The site on this ACT domain protein from Blastomonas posed a mixed chemical problem: a binder had to cover a nonpolar helical face while accommodating the arginines and glutamates around it and on the neighbouring strand.

Target sequence: MSCENWRFEVEAMIDPQSLLRVLGYFAQRSVVPDALQMRVGDDKMTISLTVSDLARAHALIVAAKLEQIVLVQSVRLDELEQTERERAAA

Starting nanobody (VHH) sequence: QVQLQESGGGLVQPGGSLRLSCAASGRDFIILAASWFRQAPGKEREFVATADLISGSTFYADSVQGRFTVSRDNAKNTVYLQMNSLKPEDTAVYYCAILAREGGLVLRVYWGQGTQVTVSS

Predicted complex (target, then binder):
């Protein structure tokens, strides 16, 4: 199964549980994101996660499950090249 | 935008078979992956099967491994779920989800409306 690197961009309601529920899904699957950034805006939270070595078909599963979290409003995916991942890690 | 139309659900006896279809339509999109989920009454939507439509790789939930098969029509934007040896516990609304690239760079997930599968004597 070929694997890629991904950035998940999650928009969620401003709620103390939003980040915990998003991270809980990854923990439930025994996955540790490479990087995590969270920002609280005027009317929503943005949670950005980088995940390495995830097959495209599994990235779809992850995105679909994240969208089912009631506090999550939308999920976007970006497929990452090696250079972007190295830059984010630096 | 992409629209999905699921079909092929229905009532079937235990041990029977059904084939679900998920037809995608729209403009300026490429399907990269497709997944099937199901939701029984009072339960959360659960993963069933997924396929990478570029590489051909597939992956199945343990509960359906060996009984369900994902395939596609080579010439069309249509994905299938062949369900064999159906059991009462397979009763659920089945949903298709796709990962589509739109306008060159945007990746989005789209869901179908669902199709009911009922396995009962």
């Amino acid at each position: 199964m070929s694997c890629e690197n991904w950035r998940f961009e999650v928009e969620a309601m401003i709620d103390p549980q939003s980040l915990l529920r998003v991270l809980g899904y990854f923990a439930q699957r025994s996955v540790v994101p490479d990087a995590l950034q969270m920002r609280v805006g005027d009317d929503k939270m943005t949670i950005s996660l980088t995940v390495s070595d995830l097959a495209r078909a599994h990235a779809l599963i992850v995105a679909a499950k994240l969208e089912q979290i009631v506090l999550v409003q939308s999920v976007r995916l970006d497929e990452l090249e090696q250079t972007e991942r190295e830059r984010a890690a630096a | 935008q992409v629209q999905l139309q699921e079909s092929g659900g229905g009532l079937v006896q235990p041990g029977g078979s059904l084939r679900l279809s998920c037809a995608a339509s729209g403009r300026d999109f490429i399907i990269l992956a497709a997944s099937w989920f199901r939701q029984a009454p009072g339960k959360e939507r659960e993963f069933v099967a997924t396929a990478d439509l570029i590489s051909g790789s597939t992956f199945y939930a343990d509960s359906v491994q060996g009984r369900f098969t994902v395939s596609r029509d080579n010439a069309k934007n249509t994905v299938y779920l062949q369900m064999n040896s159906l059991k009462p516990e397979d009763t659920a609304v089945y949903y298709c989800a796709i990962l589509a690239r739109e306008g060159g760079l945007v990746l989005r997930v789209y869901w179908g409306q669902g199709t009911q599968v009922t396995v009962s004597s």

All structures and effects on binding described here were computed, and none was measured in an experiment. Numbering is sequential along each chain and follows no antibody scheme. Residues belong to the nanobody unless marked as the target's.

In the starting model, A33, S35, L99 and V109 surrounded target L60, while D52 formed a salt bridge with target R56. Framework residues F37, R45, F47 and W111 covered the helix from target I61 to Q68. Each design was made from, and compared with, the best one so far, called the template.

## Design 1: position 107

Mutating L to F at position 107 in CDR3 was predicted to diminish binding. The leucine had rested against target L77 on the strand, and the mutant could not be placed reliably. The rigid ring may have fitted this setting less well.

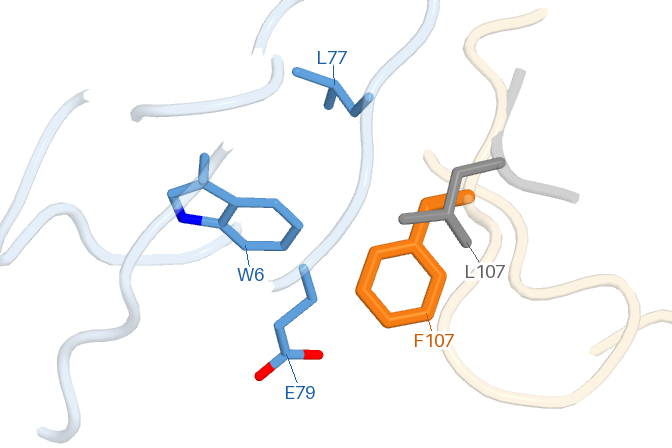
L to F at position 107 near target W6, L77 and E79, with the old side chain gray, the new one orange and target residues blue. Here and below, any dashes link polar atoms that lie close in one sampled model; some don't hold up in repeat predictions, and the text doesn't count them.

## Design 2: position 35

With S to Y at position 35 in CDR1, the modelled interface deteriorated. The serine had touched target L60, and no dependable binding mode emerged with tyrosine, probably because there was little room for a ring against the helix.

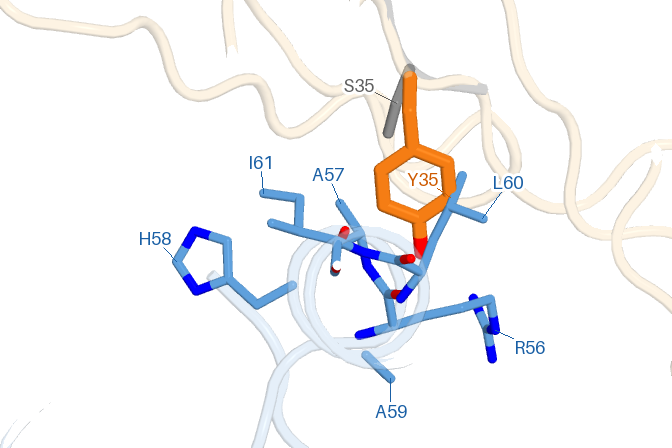
S to Y at position 35, overlaid on the template's pose beside target R56 to I61.

## Design 3: positions 99 and 107

L to E at position 99 and L to M at position 107 together came out behind in the prediction. Both CDR3 leucines had contacted target L77, and L99 also met target R56 and L60. The mutant's placement was uncertain. Burying a carboxylate among leucines was a plausible cost, although neither mutation was tested alone.

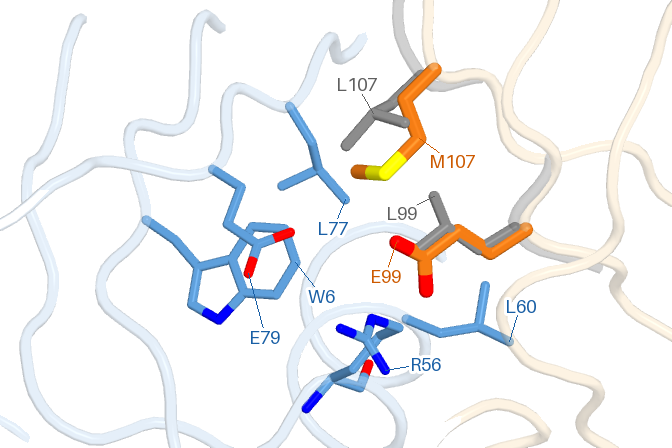
L to E at position 99 and L to M at position 107, overlaid on the template's pose near target R56, L60 and L77.

## Design 4: position 106

V to I at position 106 in CDR3 left predicted affinity about the same. The valine had only grazed target R76, and isoleucine made no lasting contact. R108 no longer lay near the like charge of target R76, without evident benefit, and the template was kept.

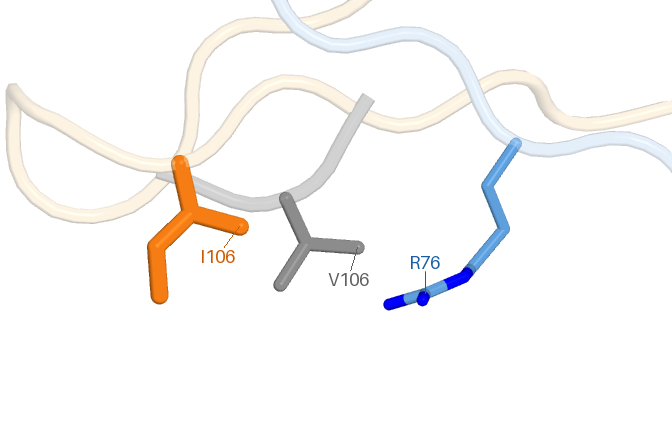
V to I at position 106, with target R76.

## Design 5: positions 32 and 109

The predicted effect of L to W at position 32 with V to R at position 109 was negative. L32 in CDR1 had brushed target R56, while V109 in CDR3 lay against target L60 and E67. No reliable arrangement was found for the mutant. Either larger side chain could have crowded the site, outweighing any attraction between the new arginine and target E67.

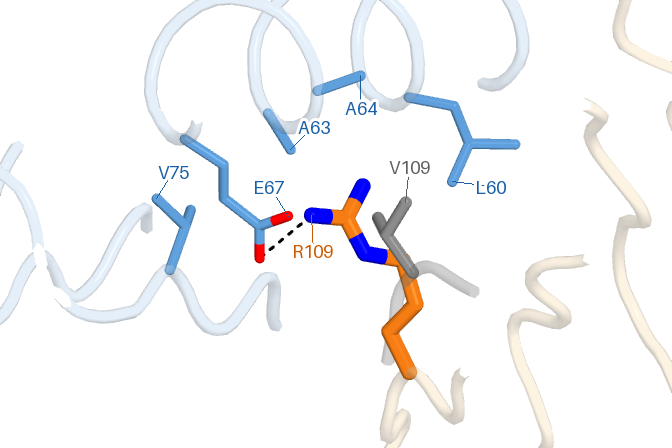
V to R at position 109, with target L60, A63 and E67.

## Design 6: positions 52 and 59

Predicted affinity was lower after D to P at position 52 and F to T at position 59, both in CDR2. The mutations removed the carboxylate paired with target R56 and a ring that skimmed target H58, and the complex became poorly defined. The missing salt bridge was a likely cause, though proline could also have distorted the loop.

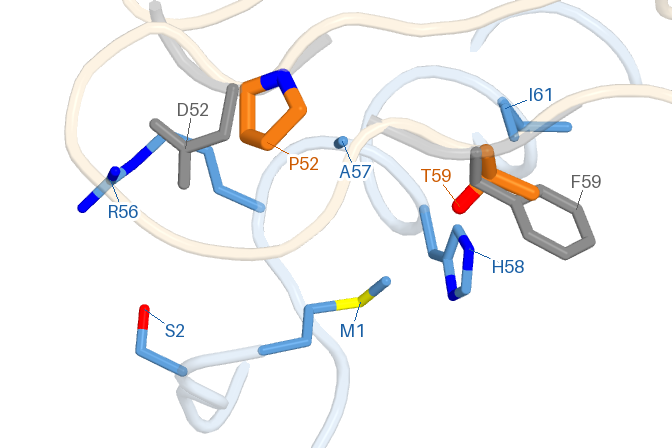
D to P at position 52 and F to T at position 59, overlaid on the template's pose near target R56 and H58.

## Design 7: positions 57 and 58

S to T at position 57 and T to I at position 58 came out level in the prediction and were not retained. S57 had made marginal contact with target M1, and neither new CDR2 residue engaged the target steadily, consistent with a peripheral location. Elsewhere, L107 reached target E79 and R108 lost its proximity to target R76.

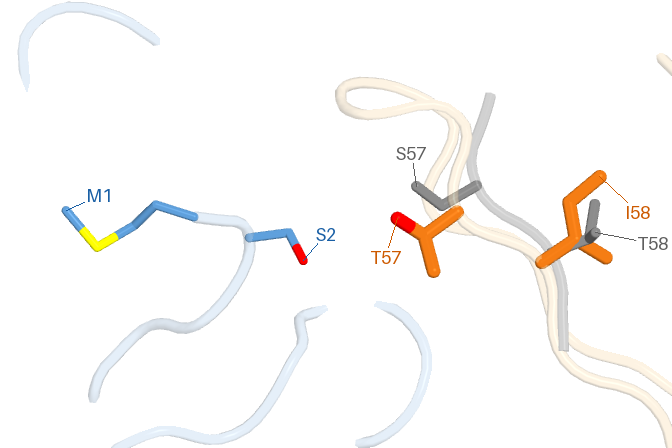
S to T at position 57 and T to I at position 58, with target M1 and S2.

## Design 8: positions 32 and 109

The modelled interface was about as good with L to V at position 32 and V to I at position 109. V32 settled against target R56, I109 added target A63 to its existing partners, and L107 reached target W6. These conservative mutations were accommodated, but the added contacts brought no clear advantage and the template stood.

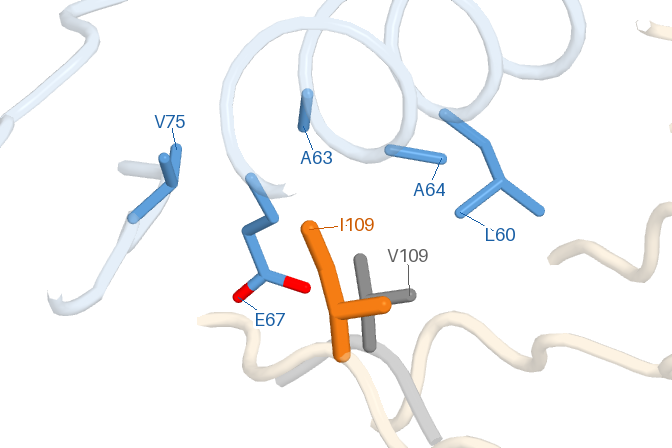
V to I at position 109, with target L60, A63 and E67.

## Design 9: position 54

I to L at position 54 in CDR2 had a neutral predicted effect and was not adopted. Both isomers only brushed target R56, so moving the branch point presumably mattered little.

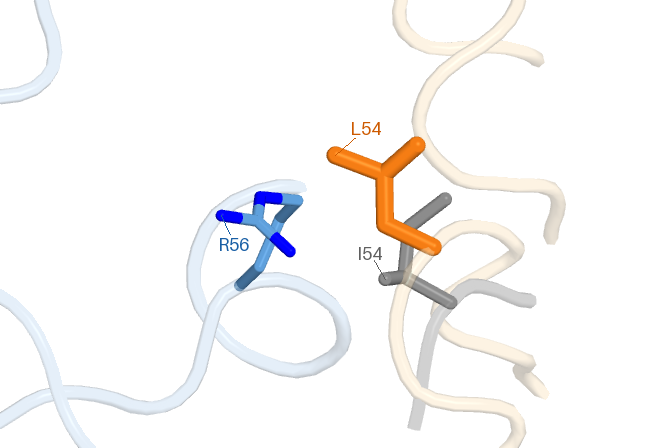
I to L at position 54, with target R56.

## Design 10: positions 32 and 57

L to E at position 32 with S to M at position 57 left predicted binding essentially unchanged. E32 turned a glancing contact with target R56 into a salt bridge, but also lay near the like charge of target E79. R101 now approached target R56, R108 drew away from target R76, and M57 grazed target M1 as serine had. Attraction and repulsion may have cancelled, and the starting design remained the template.

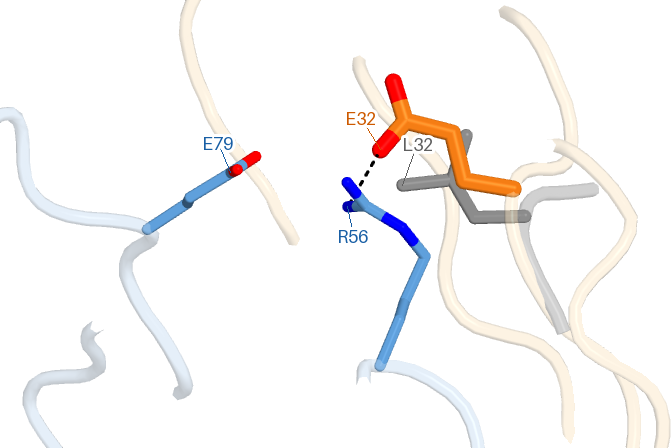
L to E at position 32, with target R56 and E79.

## Design 11: positions 31 and 55

With I to E at position 31 and S to D at position 55, the modelled interface improved greatly, and this design became the template. Neither original residue had held a steady contact. D55 in CDR2 now formed a hydrogen bond to the backbone of target S2, whereas E31 in CDR1 still had no lasting partner. L107 gained target W6, F37 lost target K65, and R108 was no longer close to target R76.

A carboxylate is a good acceptor for backbone NH groups, so D55 may have secured the target's N-terminal loop. Added negative charge may also have suited the site's arginines. The two mutations' contributions were not separated.

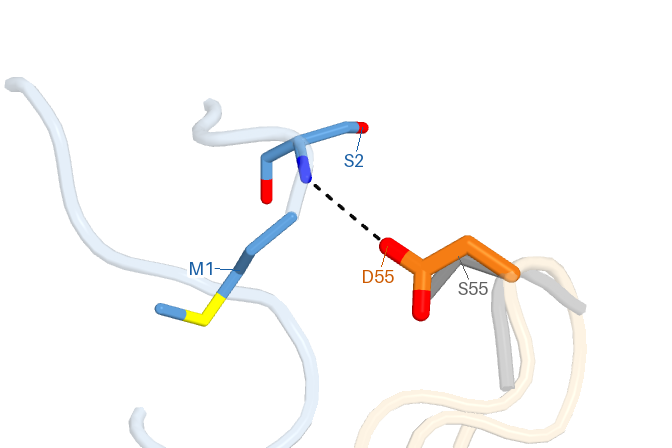
S to D at position 55, with target M1 and S2.

## Design 12: position 33

A to S at position 33 in CDR1 was predicted to diminish binding sharply. The alanine methyl had sat against target L60, and the serine mutant had no trustworthy placement. A hydroxyl here probably had to shed water without finding a hydrogen-bond partner.

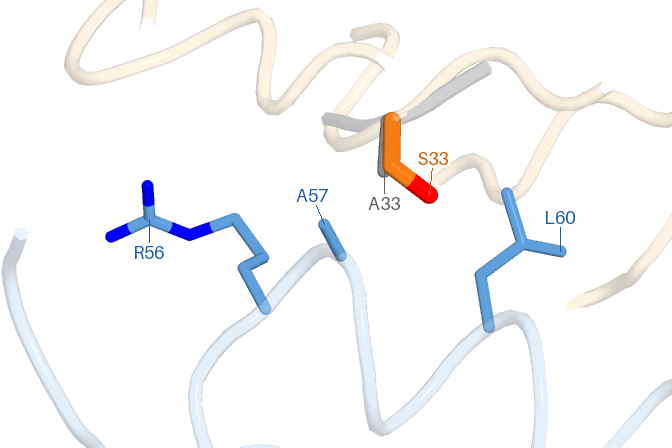
A to S at position 33, overlaid on the template's pose near target R56, A57 and L60.

## Design 13: positions 32 and 99

The design with L to M at position 32 and L to A at position 99 came out far behind in the prediction. In the template, L32 lay against target R56 and L99 bridged target L60 and L77. The mutant's contacts could not be established. Alanine was probably too short to span helix and strand, though the methionine may have contributed.

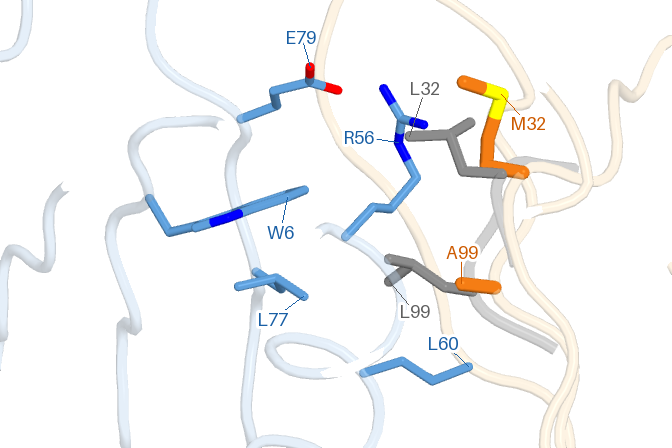
L to A at position 99 and L to M at position 32, with target R56, L60 and L77.

## Design 14: positions 52 and 99

D to Q at position 52 with L to G at position 99 gave much lower predicted affinity. Glutamine lacked the charge that had paired with target R56, and glycine offered no side chain to target L60 and L77. Either loss could explain why no convincing complex formed in the model.

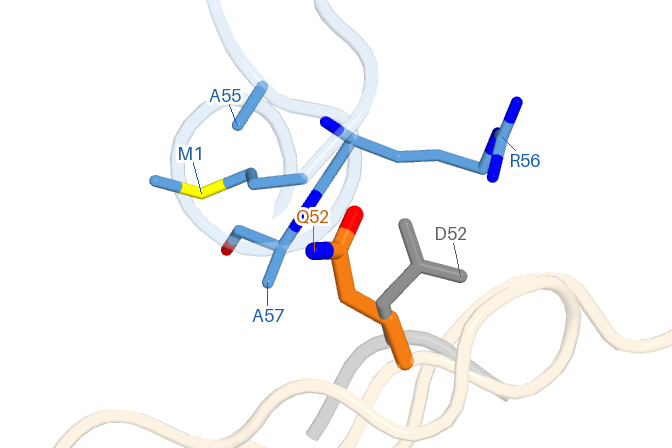
D to Q at position 52, overlaid on the template's pose near target R56 and A57.

## Design 15: positions 99 and 106

For L to V at position 99 and V to R at position 106, the predicted effect was strongly negative. L99 had contacted target L60 and L77, and V106 had rested on target R76; the new binding mode was unresolved. Valine may have lacked leucine's reach, and the introduced arginine may have been repelled by the target's.

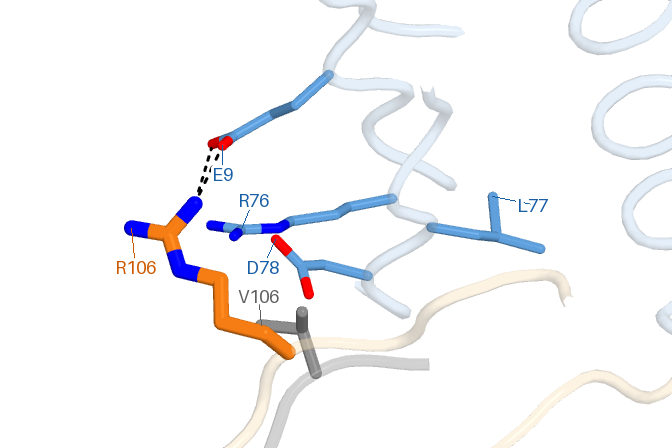
V to R at position 106, with target E9, R76 and D78.

## Design 16: position 59

F to L at position 59 was predicted to boost binding and was carried into the template. Like the phenylalanine, the CDR2 leucine lay against target H58. F37 gained target L60, while T50 lost target I61 and V109 lost target L60. The smaller side chain may have let the nanobody seat better on the helix, but the contacts alone did not explain the gain.

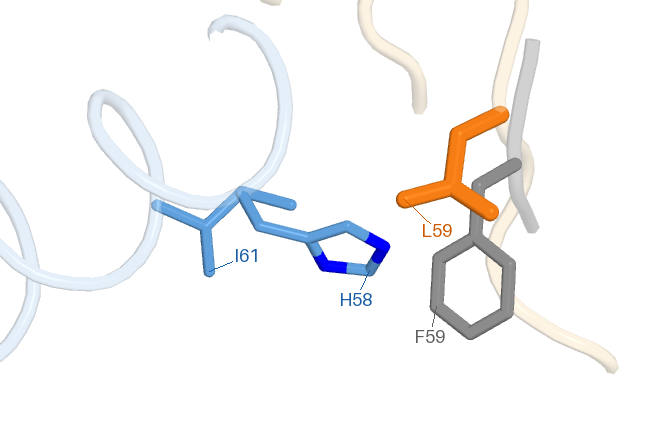
F to L at position 59, with target H58 and I61.

## Design 17: positions 52 and 106

The modelled interface deteriorated severely with D to Y at position 52 and V to H at position 106. The original residues had engaged target R56 and R76, respectively, and the mutant could not be positioned with confidence. As in the other designs that replaced D52, loss of the salt bridge was a likely cause, confounded by a second mutation.

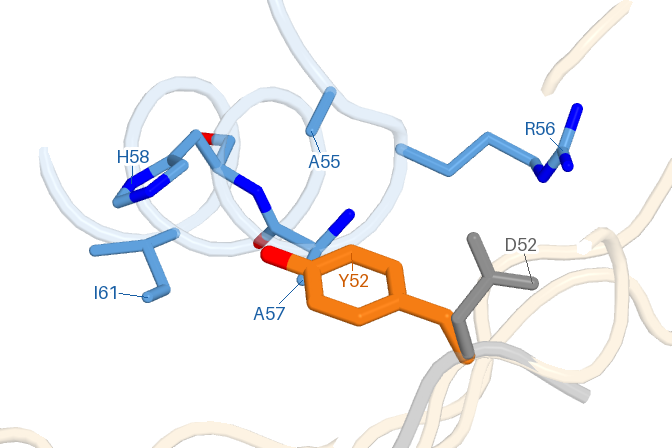
D to Y at position 52, overlaid on the template's pose near target R56, A57 and H58.

## Design 18: positions 35 and 107

S to A at position 35 with L to F at position 107 came out ahead in the prediction and became the template. A35 kept the contact with target L60, where a methyl group plausibly suited the nonpolar surface better than a hydroxyl. F107 retained a backbone-to-backbone hydrogen bond with target L77 but lost the leucine's packing against target W6 and L77, while L32 picked up target W6.

The same phenylalanine had been unfavorable alone in design 1, which suggested that alanine supplied the benefit. However, the template had changed since then, so neither mutation could be credited with certainty.

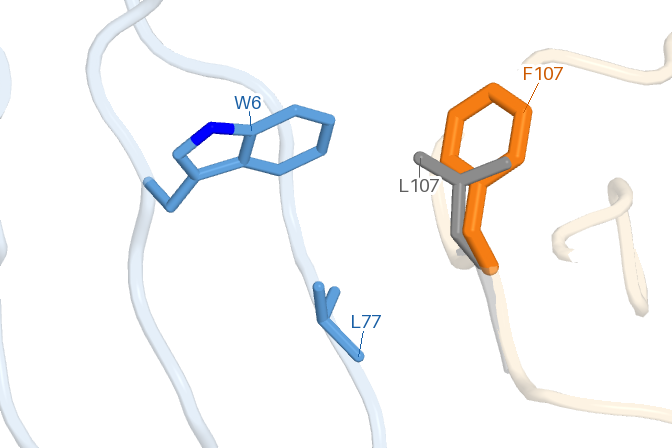
L to F at position 107, with target W6 and L77.

## Design 19: positions 98 and 107

Predicted affinity was lower with I to A at position 98 and F to W at position 107. A98 only grazed target L60, as isoleucine had. W107 kept the backbone hydrogen bond and reached target W6, and V109 regained target L60, but L32 lost target W6 and L99 lost target L77. The larger ring may have displaced useful packing, or alanine may have left CDR3 less well supported.

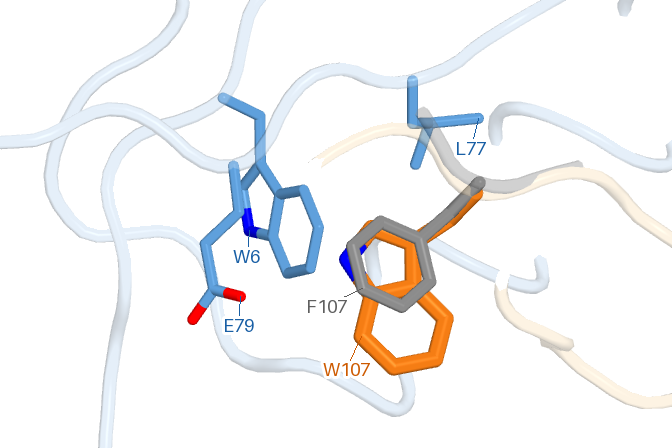
F to W at position 107, with target W6, L77 and E79.

## Overall result

Design 18 was the best overall and came out far ahead of the starting nanobody in the prediction, with a confidently modelled interface. It carried I to E at position 31, S to A at position 35, S to D at position 55, F to L at position 59 and L to F at position 107.

Final sequence: QVQLQESGGGLVQPGGSLRLSCAASGRDFIELAAAWFRQAPGKEREFVATADLIDGSTLYADSVQGRFTVSRDNAKNTVYLQMNSLKPEDTAVYYCAILAREGGLVFRVYWGQGTQVTVSS

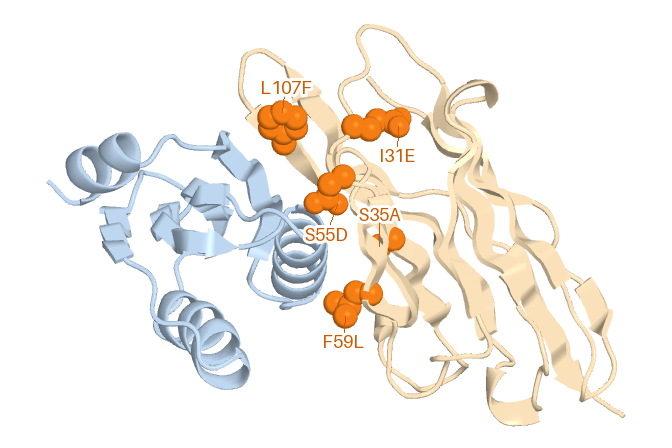
The final complex, with the target pale blue, the nanobody pale orange and side chains that differ from the start as orange spheres.

## What the predictions favored

The predictions favored a closely fitted nonpolar centre around target L60, with alanines at positions 33 and 35 and a leucine at position 99 reaching across to target L77. Framework residues F37, R45, F47 and W111 covered more of the helix, but were never varied.

Around that centre, the favored design had aspartate at position 52 to pair with target R56, and leucine at position 59 against target H58. Aspartate at position 55, introduced together with E31, hydrogen-bonded to target S2. Along the strand, F107 bonded through its backbone to target L77, while V106 and the acidic E102 engaged target R76. Conservative mutations at positions 32, 54, 57, 106 and 109 made little predicted difference.

The predictions argued most directly against a hydroxyl at position 33 and a bulky ring at position 35. Paired mutations also suggested avoiding a shorter or charged residue at position 99, loss of the acid at position 52, and arginine at positions 106 or 109. Extra contacts alone did not ensure higher predicted affinity, as when a new salt bridge sat beside a like charge or a larger ring came with lost packing nearby.